Mutating a minibinder against a DUF2695 domain-containing protein

The target is a DUF2695 domain-containing protein from Pseudomonadota.

Target sequence: MKTALGSRVAFMKTEDRNRKNAWKAQQRQEAQSAFPLSNVLLESLFQSVETRVENEGCDHTYRFTSGWLSDHQLASTPVLDWLAEHGGFCDCEVVANARDHWEQNK

Starting binder sequence: MDVIEALFELEEAIKSVKRNIKRMEERGYLSEDFLERRLKYLRRKYREIVSENPDKEVRKWAFILLFEAFKELGLLKLFFKFFLQ

This is the structural model for those sequences.
Amino acid sequence: MKTALGSRVAFMKTEDRNRKNAWKAQQRQEAQSAFPLSNVLLESLFQSVETRVENEGCDHTYRFTSGWLSDHQLASTPVLDWLAEHGGFCDCEVVANARDHWEQNK
Amino acid sequence: MDVIEALFELEEAIKSVKRNIKRMEERGYLSEDFLERRLKYLRRKYREIVSENPDKEVRKWAFILLFEAFKELGLLKLFFKFFLQ
């Protein structure tokens, strides 16, 4: 027996499911266009920060993320803004959350 | 923005926050500050939908989506703090 919520969620019938799939494909392309660095650089960033967090712990700042950006002579503001938009407000959140966003859309 | 696509956007934002919370919990990094930041993000998304779509049905469904998500997460106290004040 369908609940009222289930019935209203199900107003996304077959045509709406196809529309949602098309919308998701567009969202993935838009997400890729918003990546602030190449996939090679983003993978390097996430791997480096993960290693440092595993070995030294997170002090709940961007210290490793900012250090990596500085070492690569990259402007920090556009990357940090993007990381924060996707749940990365410190090094451990960058590795857990922003990396997940990137992995889902790369 | 189309009403249906606004609801899609909210559903995806909720899914993303649920994954974020689960990952932080599994890693032992979950904090009240993190939860509040992600809930404020969802509140911003909800407010955008409400402001762009005055239709009562849209507001009702957006609220239901958020309520059900917070119930599933065991976060109803925070839900009421941020969405009914």

All structures and binding changes here come from computational predictions of each variant's interface, not from measurements.

Q: Step 1 makes the binder mutations F8E and E68W. Phe8, in helix 1, rests against the target's Arg19, Lys20 and Trp23, while Glu68, in helix 3, has no lasting target contact. How does the variant fare?

A: It ranks far worse than the starting design, which remains the baseline. No reliable bound arrangement emerges. Losing the aromatic ring at position 8 is a plausible cause, though the mutations are not tested separately.

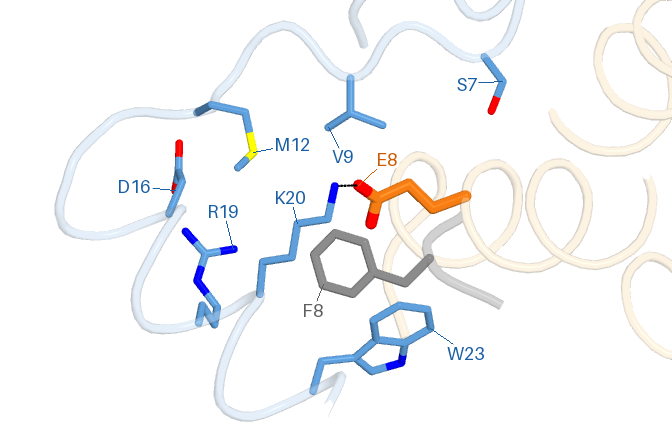
F8E, with the old side chain gray, the new one orange and target residues, including Arg19, Lys20 and Trp23, blue. Throughout, dashed lines are the polar contacts of just the one model drawn; the text follows the consensus of the predictions, so the two can differ.

Q: Step 2 pairs F8L, at that same patch, with R27E. The binder's Arg27 only grazes target Glu50, Val95 and Ala96. What happens?

A: The pair is predicted to diminish binding greatly, and the binder's placement becomes uncertain. Leucine is hydrophobic but may not replace a broad, flat ring. The charge reversal could also contribute.

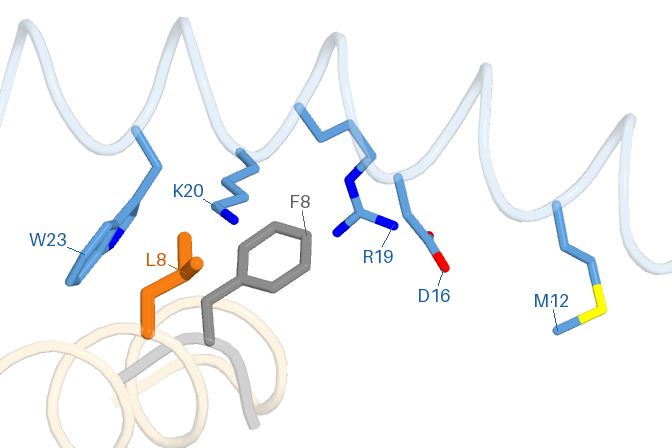
F8L beside target Met12, Asp16, Arg19, Lys20 and Trp23.

Q: Step 3, E5D, shortens a helix 1 glutamate that forms a salt bridge with target Arg19 and lies against Trp23. Does the length matter?

A: The ranking is essentially unchanged, and the baseline keeps Glu5. Aspartate makes both contacts too, suggesting that either acid can reach.

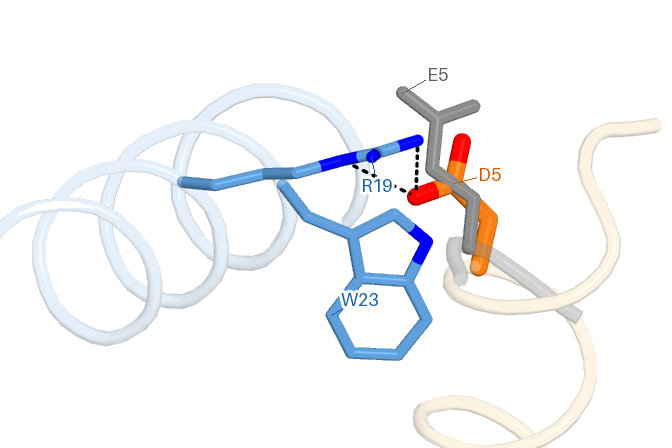
E5D beside target Arg19 and Trp23.

Q: Step 4 combines I4L and S16A in helix 1. Ile4 touches target Arg19, and Ser16 has no consistent target partner. What is the effect?

A: The variant ranks better and becomes the baseline. Leu4 touches target Asp16 as well as Arg19, while Ala16 makes no stable contact. Leucine's extra packing may help, as may alanine's preference for helices.

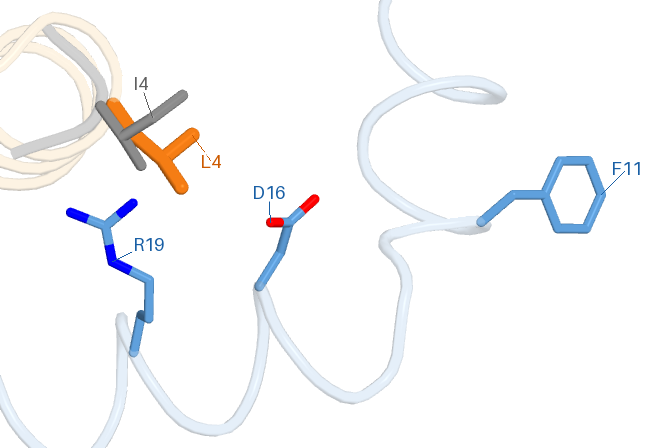
I4L near target Phe11, Asp16 and Arg19.

Q: Step 5 introduces E11N and N20H in helix 1. Glu11 forms a salt bridge with target Lys20, and the binder's Asn20 hydrogen-bonds to target Asn97. What follows?

A: This is a much poorer predicted binder, with no dependable placement, and it is dropped. Asparagine lacks the charge for the salt bridge, and histidine's ring may fit badly where an amide sat.

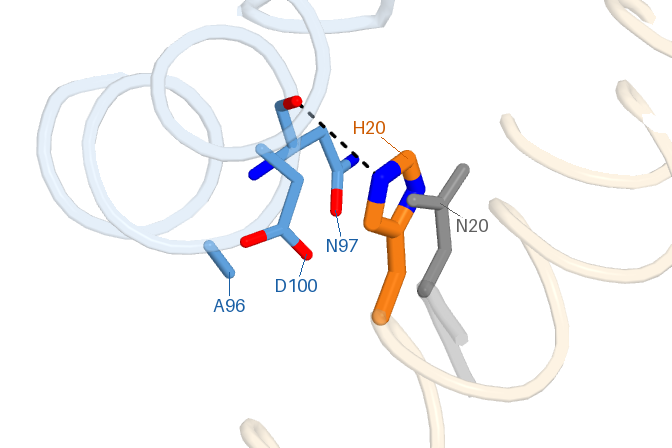
N20H near target Ala96, Asn97 and Asp100.

Q: Step 6 makes D2E, E9F and L65F. The binder's loop residue Asp2 pairs with target Arg19, Glu9 in helix 1 touches target Trp23, and Leu65 in helix 3 has no regular target contact. How does it rank?

A: It ranks far worse and is set aside. The predicted complex is too uncertain to show why, although either new phenylalanine might be hard to accommodate.

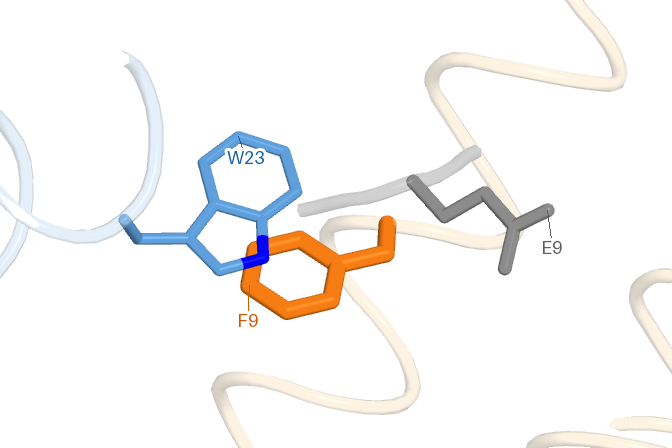
E9F beside target Trp23.

Q: Step 7 is R19Y alone. The binder's Arg19, in helix 1, forms a salt bridge with target Asp100 and touches Gln104. What does tyrosine do here?

A: It is predicted to diminish binding, so arginine stays. The binder has no clear position on the target, probably because a neutral ring cannot replace the charge pairing.

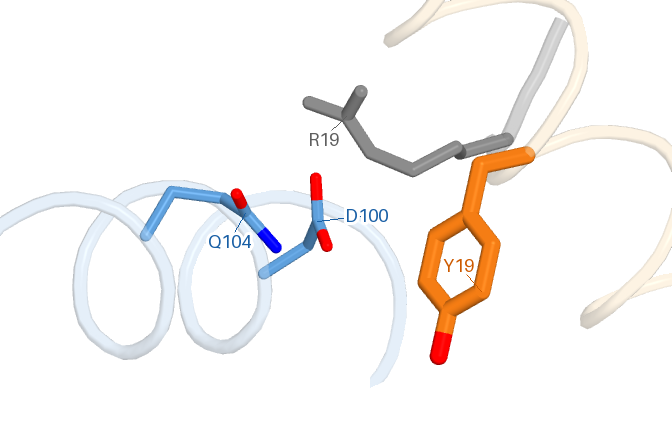
R19Y near target Asp100 and Gln104.

Q: Step 8, N20Q, adds one methylene group to the binder amide that hydrogen-bonds to target Asn97. What changes?

A: The mutation is predicted to boost binding greatly and joins the baseline. Gln20 still touches target Asn97 but now hydrogen-bonds to the backbone of His86, which its extra length probably brings within reach.

Other contacts adjust. The binder's Phe34 trades target Asn97 for Gly87 and Phe89, Phe8 gains target Met12, and Arg37 loses its salt bridge to target Glu93.

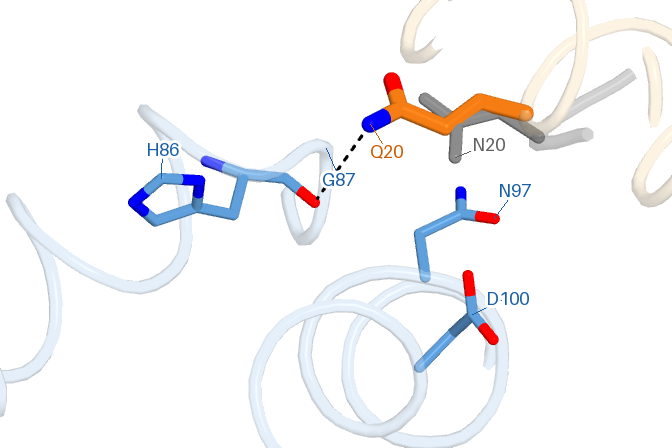
N20Q among target His86, Gly87, Asn97 and Asp100.

Q: Step 9 puts E12P and R19E into helix 1. Glu12 touches target Trp23 and pairs with Lys24, while the binder's Arg19 pairs with target Asp100. What is the result?

A: The variant ranks far worse, cannot be placed reliably and is discarded. Proline tends to break helices, and Glu19 would face another negative charge, so either could be responsible.

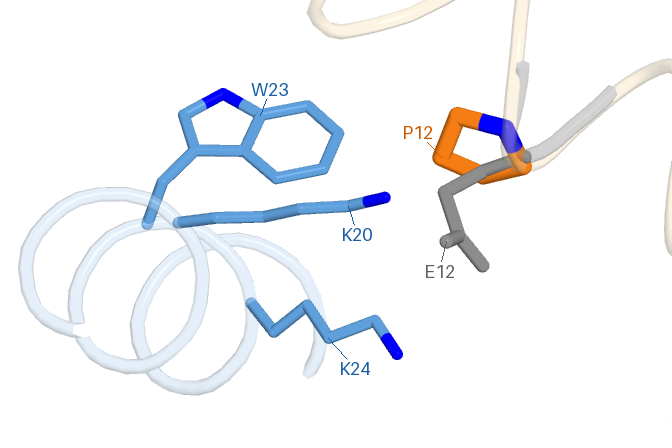
E12P overlaid on the baseline pose, near target Lys20, Trp23 and Lys24.

Q: Step 10 combines E25K, R27L and Y29E. In helix 1, Glu25 has no stable target contact and Arg27 rests on target Ala96. Tyr29, in the following loop, touches target Cys92. How does the trio do?

A: It gives a better predicted binder, and all three mutations enter the baseline. Lys25 has no regular partner, Leu27 just brushes target Ala96, and Glu29 still meets target Cys92. These contacts do not explain the gain.

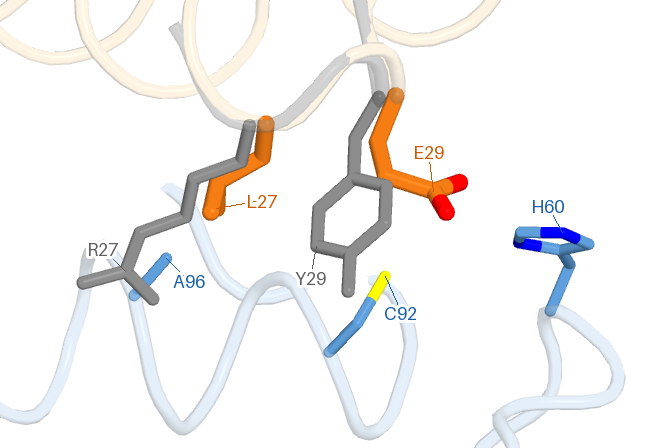
Y29E and R27L near target His60, Cys92 and Ala96.

Q: Step 11, E48K, reverses the charge of a helix 2 residue with no persistent target contact. What is the prediction?

A: It ranks far worse, so Glu48 stays. The bound arrangement becomes uncertain, and direct contacts offer no explanation. A disturbed charge balance within the binder is one possibility.

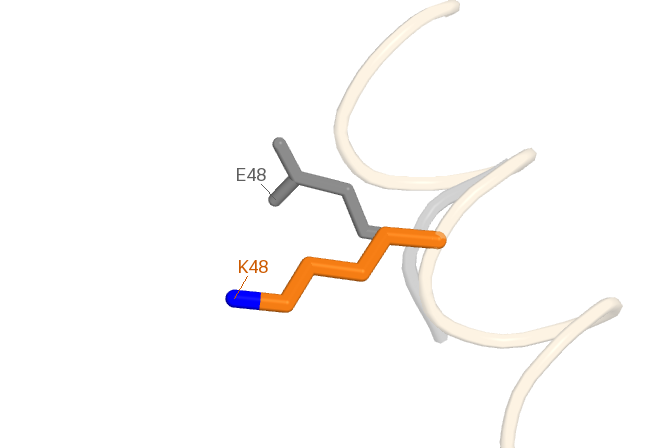
E48K overlaid on the baseline pose, with no target residue close enough to draw.

Q: Step 12 makes F8Y, R44L and K45S. Phe8 lies against target Lys20 and Trp23. In helix 2, Arg44 pairs with target Glu85, while Lys45 has no consistent partner. How does this compare?

A: Predicted binding diminishes sharply, no convincing complex forms, and the baseline stands. Tyrosine's hydroxyl may suit the Phe8 site poorly, but two positive charges and a salt bridge also disappear.

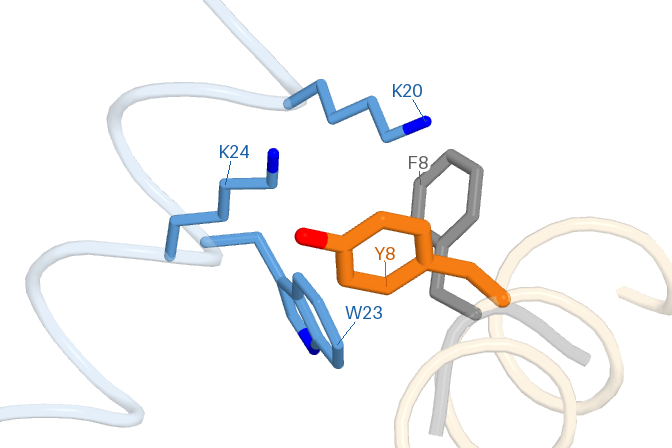
F8Y overlaid on the baseline pose, near target Lys20, Trp23 and Lys24.

Q: Step 13 introduces Q20T, M24E and E29I. The binder's Gln20 bonds to the target's His86 backbone, Met24 in helix 1 touches target Glu93, and Glu29 touches target Cys92. What happens?

A: The variant ranks far worse and is not kept. The binder shifts, with Thr20 hydrogen-bonding to target Glu93 and Asn97, and both Glu24 and the Ile29 backbone to target His60. Meanwhile binder Glu12, Arg23 and Phe34 lose their packing on target Trp23, Ala96 and Glu93, respectively. The new bonds apparently cannot make up for that packing and the lost His86 bond.

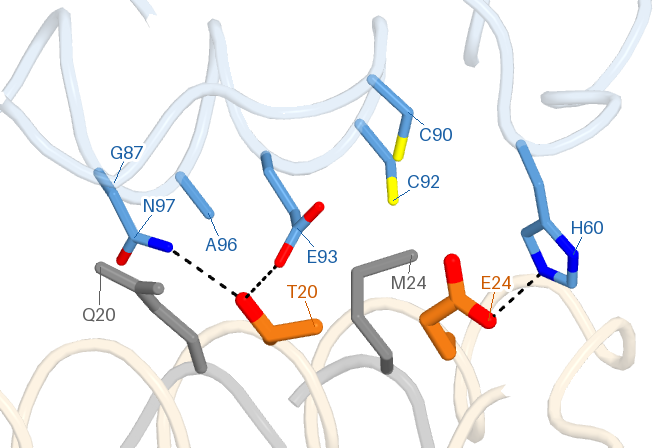
M24E and Q20T near target His60, Cys92, Glu93 and Asn97.

Q: Step 14 repeats R19Y on the current baseline, where the binder's Arg19 still pairs with target Asp100. How does it fare in this setting?

A: It is a far poorer predicted binder, with no settled position, and arginine is retained. This second isolated test again points to the value of the salt bridge.

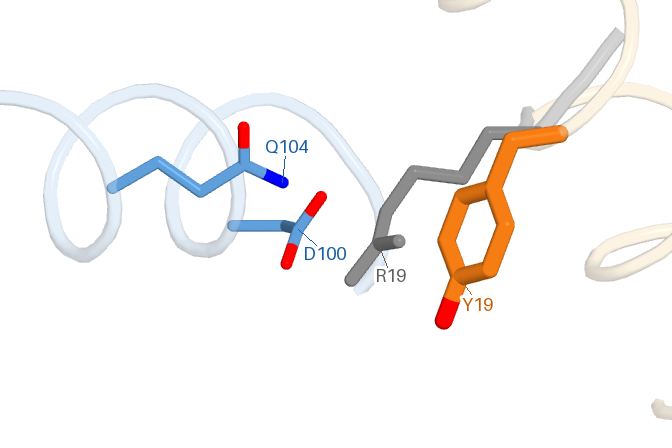
R19Y overlaid on the baseline pose, near target Asp100 and Gln104.

Q: Step 15 joins R19Y with E29R, replacing the binder residues that meet target Asp100 and Cys92, respectively. What does the combination do?

A: It ranks far worse, leaving the baseline as it is. Tyr19 finds no lasting partner, and Arg29 only skims target Cys58 and His60. A positive charge in the loop seems no substitute for one facing Asp100.

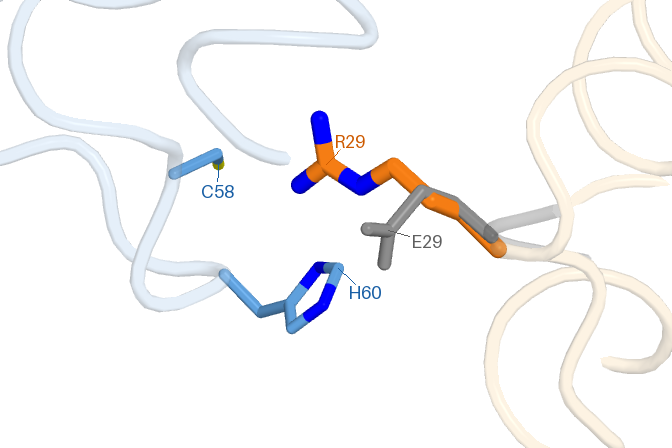
E29R near target Cys58 and His60, with the old binder overlaid on the new pose.

Q: Step 16 makes R23E and R38L. Arg23, in helix 1, pairs with target Asp100 and hydrogen-bonds to the Ala96 backbone. Arg38, in helix 2, bonds to the target backbone at Ala84 and Glu85. What is the outcome?

A: The pair is predicted to diminish binding severely and is rejected. No trustworthy pose remains. Neither new side chain can donate those hydrogen bonds, and Glu23 probably repels target Asp100.

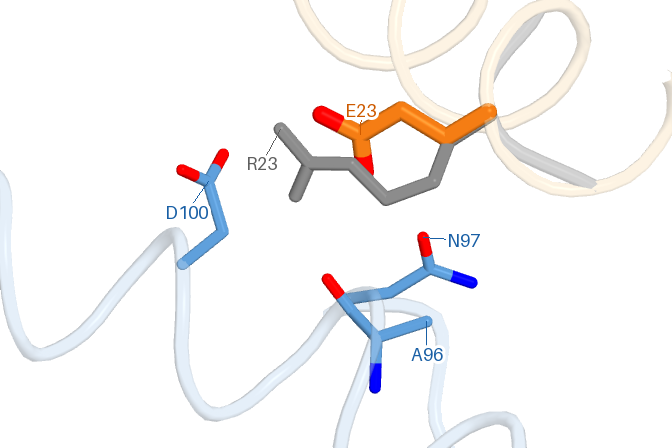
R23E overlaid on the baseline pose, near target Ala96, Asn97 and Asp100.

Q: Step 17 combines E5I and F8Q. Both original residues lie against target Trp23, and Phe8 also meets target Lys20. How does the variant rank?

A: It ranks far worse, lacks a clear placement and is dropped. Polar glutamine probably packs less well than the phenyl ring, although Ile5 may share the blame.

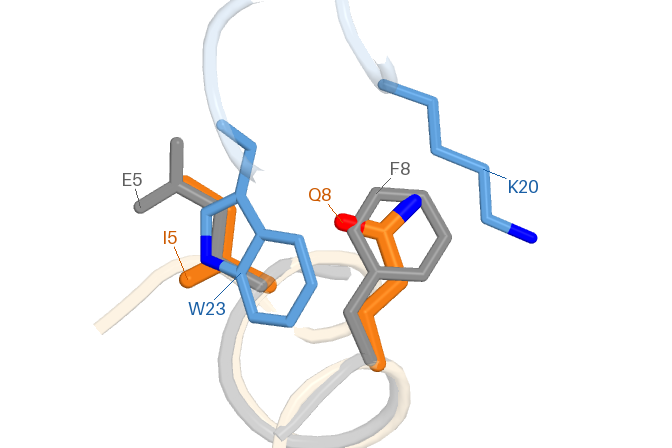
F8Q and E5I overlaid on the baseline pose, near target Lys20 and Trp23.

Q: Step 18 puts Y41V and R44E into helix 2. Tyr41 leans on target Glu85, and Arg44 forms a salt bridge with it. What follows?

A: Predicted binding holds about level, and the baseline is unchanged. Neither new residue keeps a target contact, so these interactions look dispensable. That hints that the lost salt bridge alone does not explain step 12.

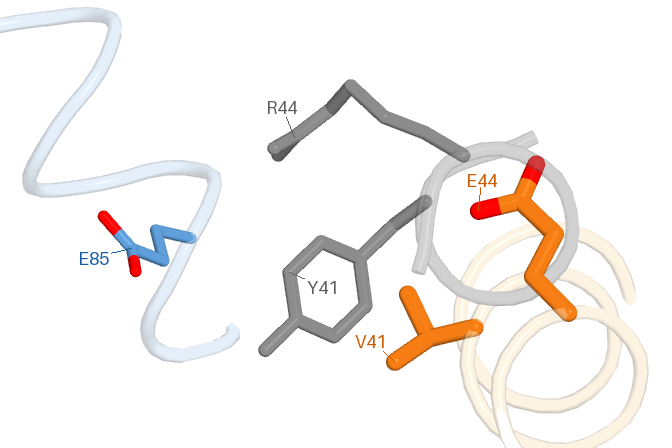
Y41V and R44E beside target Glu85.

Q: Step 19 makes E9R and E29M. The binder's Glu9 now only grazes target Trp23, while Glu29 touches target Cys92. What is the effect?

A: The ranking hardly moves, and neither mutation is adopted. Arg9 settles against target Trp23, and Met29 keeps the Cys92 contact. Binder Lys45 gains a salt bridge to target Glu85 and Lys15 no longer crowds the like charge of target Lys20, but Met24 loses target Glu93. These changes may cancel or simply matter little.

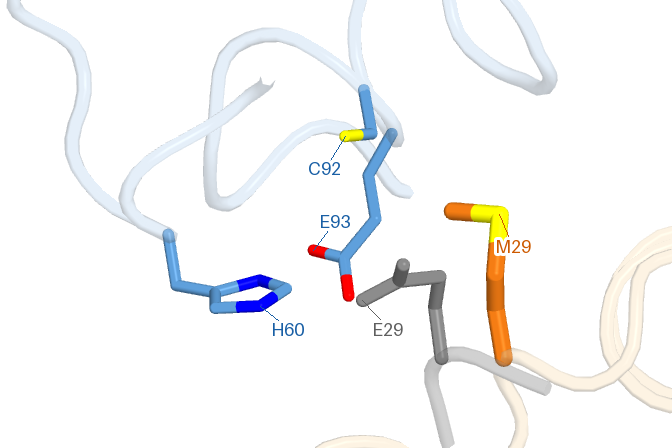
E29M near target His60, Cys92 and Glu93.

The best design is the baseline from step 10, carrying I4L, S16A, N20Q, E25K, R27L and Y29E. It ranks far better than the start, and its interface is predicted with confidence.

Final binder sequence: MDVLEALFELEEAIKAVKRQIKRMKELGELSEDFLERRLKYLRRKYREIVSENPDKEVRKWAFILLFEAFKELGLLKLFFKFFLQ

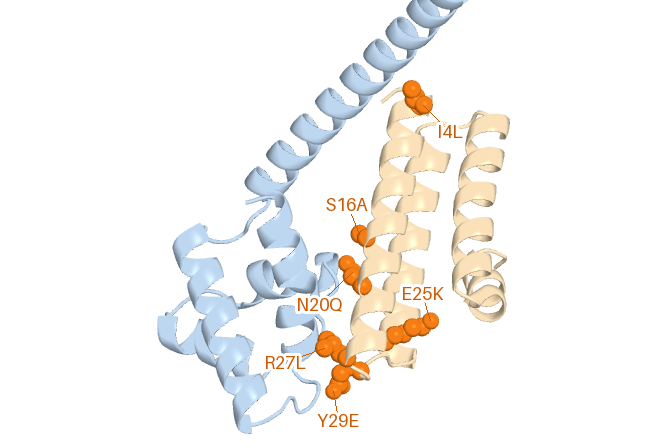
The final complex, with the target pale blue, the binder pale orange and side chains that differ from the start as orange spheres.

The predictions favor a binder whose helix 1 combines aromatic packing with well-placed polar groups. The clearest preferences are glutamine at position 20, reaching the target's His86 backbone, and arginine at position 19, pairing with target Asp100. They also appear to favor Phe8 against target Lys20 and Trp23, and Arg23 and Arg38 as donors to the target backbone, though these are changed only alongside other mutations. Binder Phe34 covers target Gly87, Phe89 and Glu93 but is never varied.

There seems to be latitude for aspartate at binder position 5, for glutamate or methionine at 29, and for losing the contacts at 41 and 44. The predictions argue against acids facing target Asp100, proline within helix 1, replacing Phe8, and lysine at position 48, even though that position has no lasting contact with the target.